The target was large ribosomal subunit protein uL18c: MINDIKQLHKRYRLLVHLSNNHVYAQIIDDLNNRTVLSVSTLTPQVKSKLSITCNKKAAELVGEYVAQQALNFGIRNVVFDRGRKLYHGKVEVLANSARSFGLKF

The starting design was an 84-residue minibinder: SPEMERLKRQLENAEDPSEVVYPSKGESARELEAEFFRFIVKVLEGRAEKAKAAGNEEKYKDTLSVLEDTESDLAEAEAEEAAQ

The site lay across the target's strands and adjoining loops, from Asn33 and Thr35, past His17 and Gln26, to the polar Ser19–Asn21 turn and the basic Lys47, Arg84 and Lys85. The binder met it with three helices and the loop following the first. All structures and binding outcomes here come from scored predictions, not measurements.

The first round made Val21Pro + Lys25Ser + Glu33Gln. Val21 had grazed target Thr35, Lys25 had no lasting partner, and Glu33 formed a salt bridge with target Arg84. The variant scored above the starting design and became the current lead. Ser25 hydrogen-bonded to target Asp81 through both backbone and side chain and sat against Gly83, while Gln33 hydrogen-bonded to target Arg84 and Pro21 brushed target Gln26. The new serine anchor is a plausible cause, though it was not tested alone.

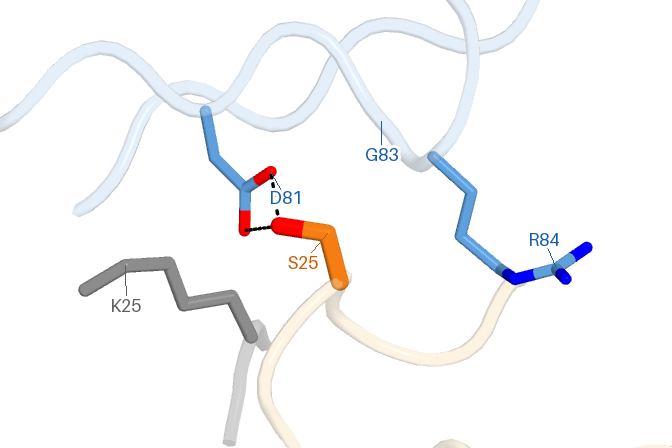
Lys25Ser near target Asp81, Gly83 and Arg84, with the old binder laid onto the new pose, the old side chain gray, the new one orange and target residues blue. Each close-up shows one of several predicted models, with close polar atoms joined by dashes; the description keeps to bonds found in a majority of the models.

Next came Gln10Glu + Val20Ile + Lys42Glu + Asp73Glu. Gln10 had hydrogen-bonded to target Thr35 and Ser38, the Val20 backbone to target Gln26, and Asp73 to target His17; Lys42 had no steady contact. The calculation strongly favored this set, making it the current lead. Glu10 bonded to the backbone and side chain of target Thr35 and lay against Arg34, while Ile20 and Glu73 kept their predecessors' bonds. The binder's Ser18 gained a backbone bond to target Ser38, although some bonds to target Asn21 and Arg84 disappeared. Added negative charge may suit this basic surface, but no single substitution can take the credit.

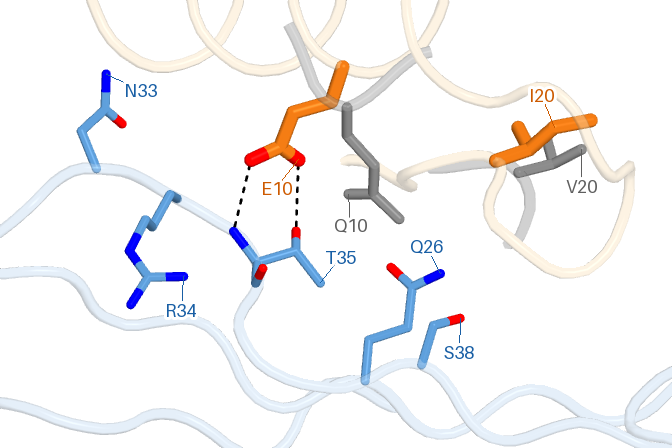
Gln10Glu and Val20Ile beside target Gln26, Arg34, Thr35 and Ser38.

Round three tried Pro2Ala + Arg6Glu + Arg9Lys + Pro17Ala. Pro2 and Arg9 had hydrogen-bonded to target Asn33, Arg6 lay across target Ile28, Asn33 and Arg34 and bonded to Thr35, and Pro17 skimmed target Leu42. The result scored far below the current lead. No reliable placement emerged, perhaps because the first helix lost its grip or the missing prolines loosened the binder.

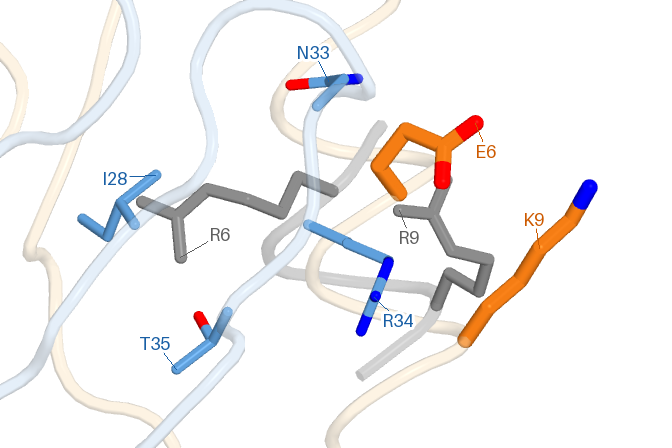
Arg6Glu and Arg9Lys, laid onto the earlier pose, near target Ile28, Asn33, Arg34 and Thr35.

In round four, Asp62Asn altered a third-helix residue that rested on target Leu42 and paired with Lys47. It was expected to reduce affinity sharply. The binder shifted, Asn62 met target Pro44 instead, and first-helix contacts with target Ile28 and Asn33 were lost. Since the amide is about the same size as the acid, charge was probably what mattered.

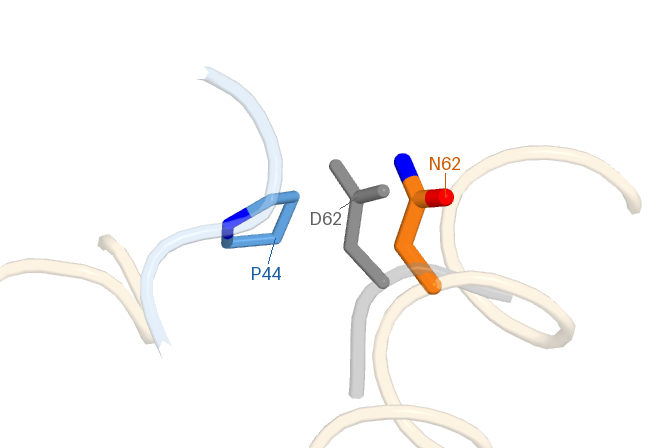
Asp62Asn beside target Pro44, with the old binder laid onto the new pose.

Ser25Tyr then replaced the loop serine that bonded to target Asp81 and nestled against Gly83. The calculation heavily disfavored it. Tyr25 found no stable partner and the binder moved, suggesting that this close approach has room for a small hydroxyl side chain but not a ring.

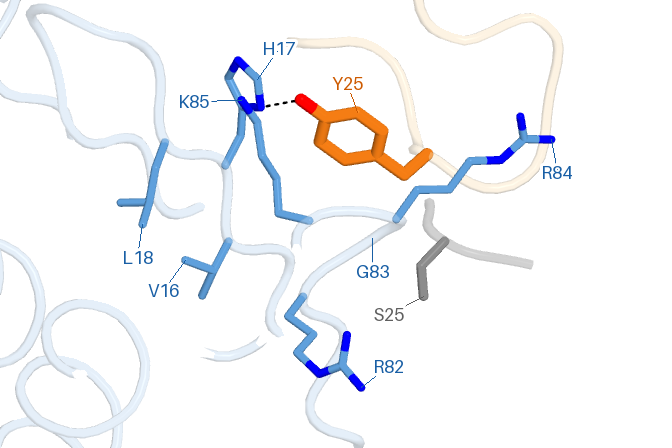
Ser25Tyr near target His17, Arg82, Gly83 and Arg84.

Round six made Tyr22Ser, at a loop residue lying against target His17 and Tyr24, with a backbone bond to Gln26. It scored well below the current lead. Ser22 kept that bond, touched target Leu15 and even hydrogen-bonded to His17, but no longer reached Tyr24. An extra polar contact apparently could not replace the ring's broad surface.

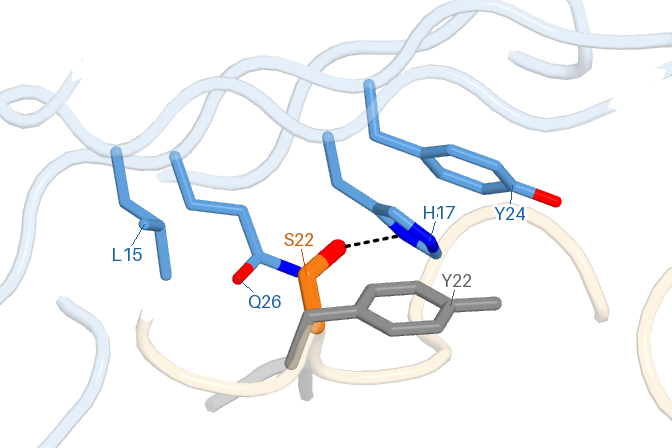
Tyr22Ser among target Leu15, His17, Tyr24 and Gln26.

Round seven combined Glu10Gln + Tyr22Phe + Glu35Lys + Glu42Lys. Glu10 had held target Arg34 and Thr35, Tyr22 covered target His17 and Tyr24, and the other glutamates had no regular partners. A large drop in affinity was predicted. In a shifted pose, Gln10 retained only target Thr35, and Phe22 lay against target His17 and Gln26 rather than Tyr24. The swing toward positive charge may have hurt as well, so the missing hydroxyl cannot be singled out.

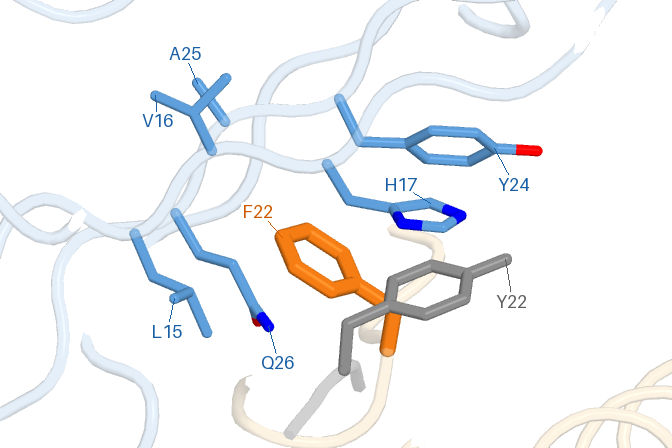
Tyr22Phe beside target His17, Tyr24 and Gln26.

Gln33Glu followed, restoring the original acid where glutamine rested against target Arg84. This was strongly disfavored by the calculation. The starting design's salt bridge did not return: the binder slid, leaving Glu33 just grazing target His17. The contacts do not explain why, but charge complementarity alone was evidently a poor guide here.

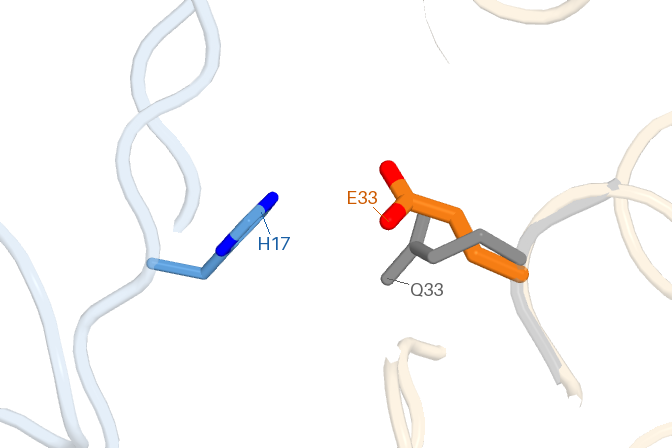
Gln33Glu near target His17, with the old binder laid onto the new pose.

Round nine introduced Arg30Trp + Phe37Val + Glu58Met. Arg30 had sat near the like charge of target Arg84, Phe37 lightly touched target His17, and Glu58 paired with target Lys47. The variant fell far below the current lead. Its position on the target was uncertain, and the lost salt bridge, the bulky tryptophan or the smaller residue 37 could each have contributed.

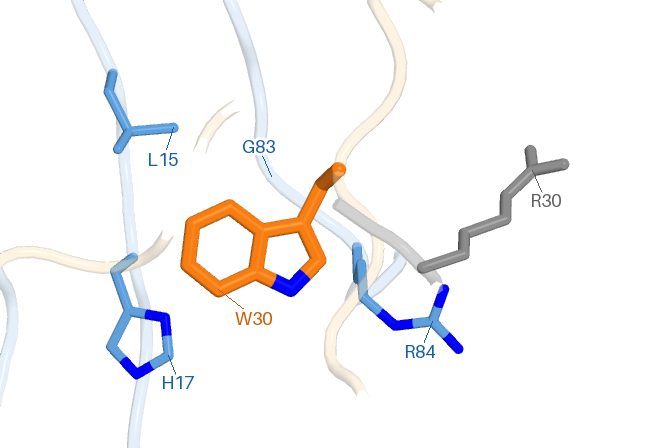
Arg30Trp, laid onto the earlier pose, near target Leu15, His17, Gly83 and Arg84.

Arg6Leu + Glu10Lys + Glu19Asp came in round ten. Arg6 and Glu10 had both engaged target Arg34 and Thr35, while Glu19 brushed target Ser38. Together the substitutions were expected to reduce affinity greatly. Neither Leu6 nor Lys10 held the target, Asp19 made only glancing contacts, and the binder's Pro2 and Arg9 let go of target Asn33. Release of the first helix is the likely explanation.

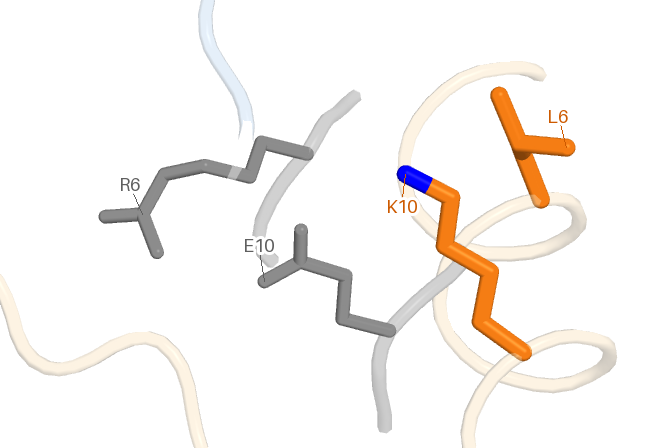
Arg6Leu and Glu10Lys, with the old binder laid onto the new pose and no target residue close enough to draw.

Round eleven brought Tyr22Asn + Ser28Met + Glu73Asp. Tyr22 had covered target His17 and Tyr24, Ser28 had no steady partner, and Glu73 bonded to target His17. The calculation disfavored the combination by a wide margin. Asp73 kept its bond and, along with the binder's Glu76, gained a salt bridge to target Lys85, but Asn22 lost target Tyr24. As with serine, losing the ring may have outweighed the polar gains.

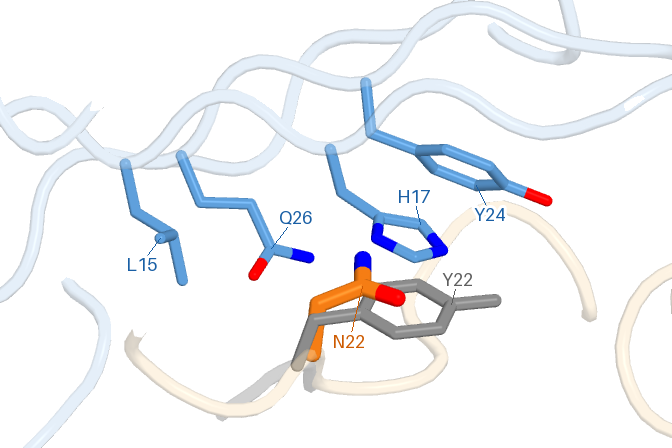
Tyr22Asn among target Leu15, His17, Tyr24 and Gln26.

In round twelve, Arg30Tyr removed the positive charge neighboring target Arg84. It scored far below the current lead. The binder could not be placed with confidence, so the apparent repulsion was a misleading cue; the arginine may support the binder's own structure, or a ring may fit poorly there.

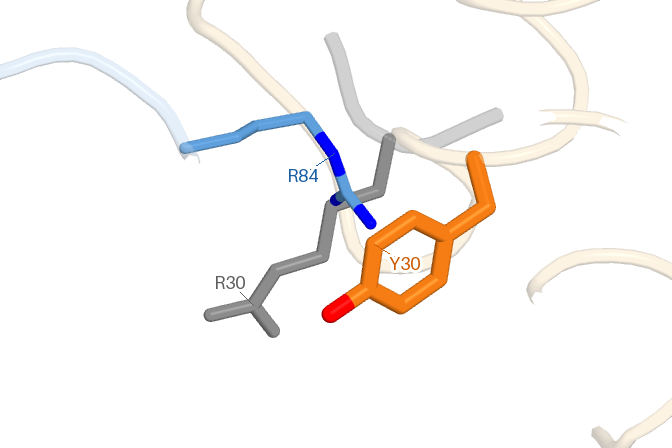
Arg30Tyr, laid onto the earlier pose, beside target Arg84.

Round thirteen made Glu12Leu, at a first-helix position with no lasting target contact. This was expected to enhance affinity, and the variant became the current lead. Leu12 did not engage the target either, so the contacts offer no explanation. Leucine might steady the helix or its packing within the binder.

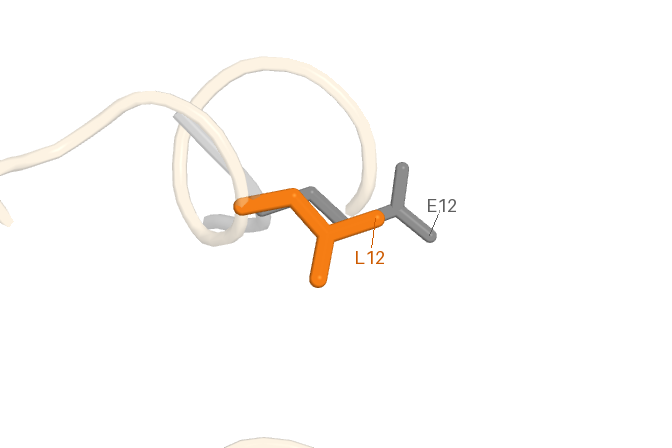
Glu12Leu, with no target residue close enough to draw.

The loop was then changed by Pro17Phe + Ile20Tyr + Tyr22Val + Ser24Arg. Pro17 had skimmed target Leu42, Ile20 and Tyr22 made backbone bonds to target Gln26, and Ser24 grazed target Arg13, Leu15 and Asp81. The set was heavily disfavored by the calculation. No dependable pose resulted, possibly because larger side chains crowded the loop just as it lost the ring at position 22.

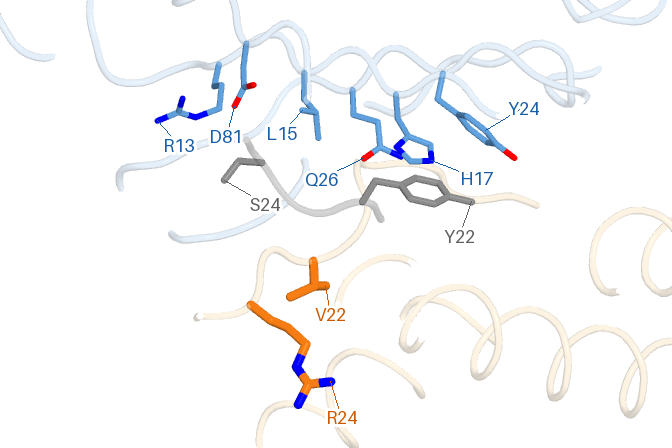
Tyr22Val and Ser24Arg, laid onto the earlier pose, near target Arg13, His17, Tyr24 and Asp81.

Round fifteen tested Tyr22Asn + Arg30Tyr + Asp69Ser. Besides the tyrosine on target His17 and Tyr24 and the arginine near target Arg84, this replaced an aspartate hydrogen-bonded to target Ser19 and Asn21. It came out far below the current lead. The placement was unreliable, as it had been with Arg30Tyr alone, so little could be inferred about Ser69.

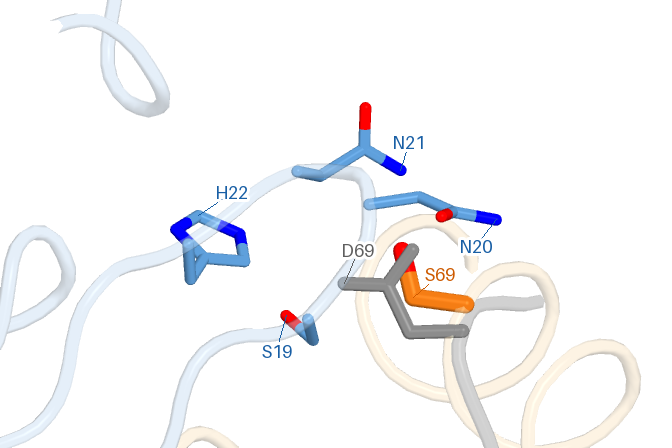
Asp69Ser, laid onto the earlier pose, at target Ser19, Asn20, Asn21 and His22.

Round sixteen made Ser24Glu + Glu58Asp + Asp69Asn. Ser24 had lightly touched target Arg13, Leu15 and Asp81, Glu58 paired with target Lys47, and Asp69 held the target's Ser19–Asn21 turn. Predicted affinity fell steeply. With no trustworthy pose, the candidates included an acid near target Asp81, a shorter reach to Lys47 and a neutralized residue 69.

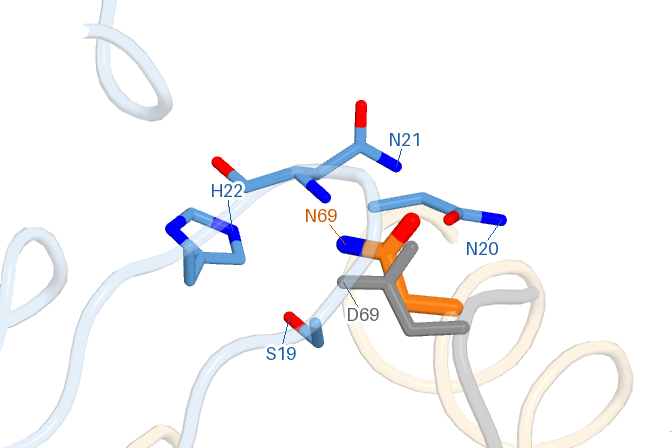
Asp69Asn, laid onto the earlier pose, near target Ser19, Asn20, Asn21 and His22.

Round seventeen took Asp69Asn alone, changing the residue that bonded to target Ser19 and to both the backbone and side chain of Asn21. The calculation strongly disfavored it. Even this small change left the binder without a convincing placement. A carboxylate accepts hydrogen bonds at both oxygens, whereas an amide turns one into a donor, which probably mismatches this turn.

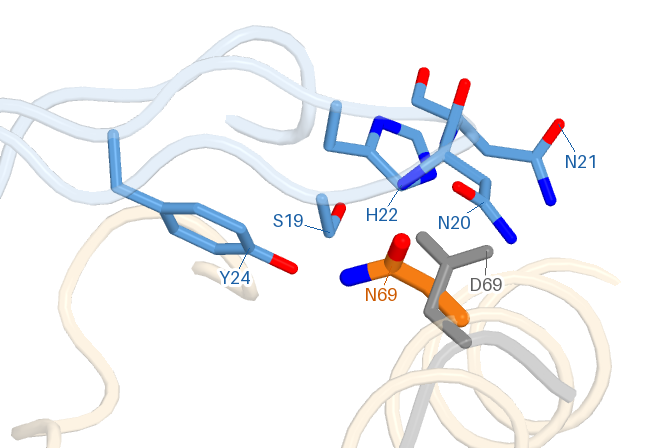
Asp69Asn, laid onto the earlier pose, beside target Ser19, Asn21, His22 and Tyr24.

Round eighteen combined Glu10Ala + Tyr22Phe + Glu27Val + Ser65Arg. Glu10 had bonded to target Thr35, Tyr22 lay on target His17 and Tyr24, Glu27 had no steady partner, and Ser65 bonded to target His22. The variant scored far below the current lead. Its pose was unresolved; lost hydrogen bonds and a bulky cation facing a basic target are both possible causes.

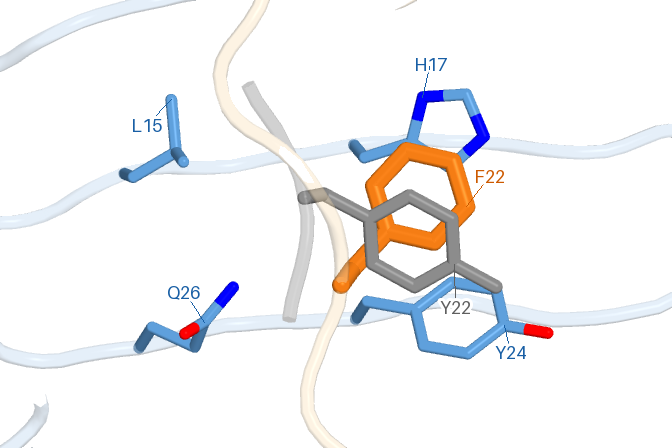
Tyr22Phe near target Leu15, His17, Tyr24 and Gln26.

The best design was the round-thirteen variant, carrying Gln10Glu + Glu12Leu + Val20Ile + Val21Pro + Lys25Ser + Glu33Gln + Lys42Glu + Asp73Glu. It scored far above the start, with a confidently predicted interface.

Its sequence was: SPEMERLKRELLNAEDPSEIPYPSSGESARELQAEFFRFIVEVLEGRAEKAKAAGNEEKYKDTLSVLEDTESELAEAEAEEAAQ

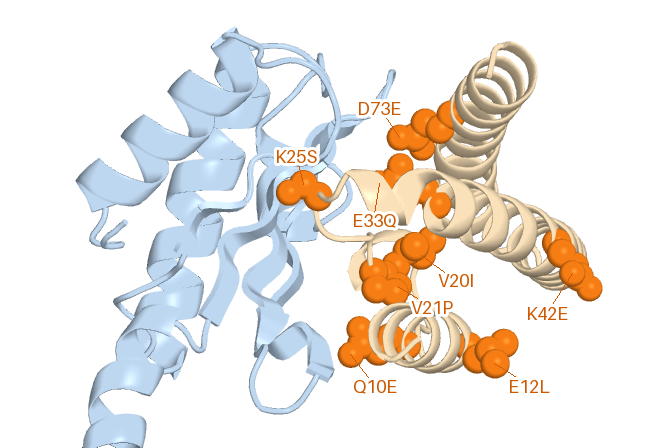
The final complex, with the target pale blue, the binder pale orange and side chains that differ from the start as orange spheres.

For this target, the predictions favor a binder anchored in three places. On the third helix, they favor carboxylates at Asp69, for the target's Ser19–Asn21 turn, and Asp62, for target Lys47, supported by Glu58 and by Ser65 and Glu73 at the target's histidines. In the loop, they favor backbone bonds to target Gln26, the broad ring of Tyr22 against target His17 and Tyr24, and a small Ser25 at target Asp81. On the first helix, they favor Arg6, Arg9 and Glu10 along target Asn33–Thr35, though these were only varied in groups. Near target Arg84, the binder's Gln33 and Arg30 are best retained. The calculations argue against amides at binder positions 62 and 69, rings at 25 and 30, a small residue at 22 and an acid at 33.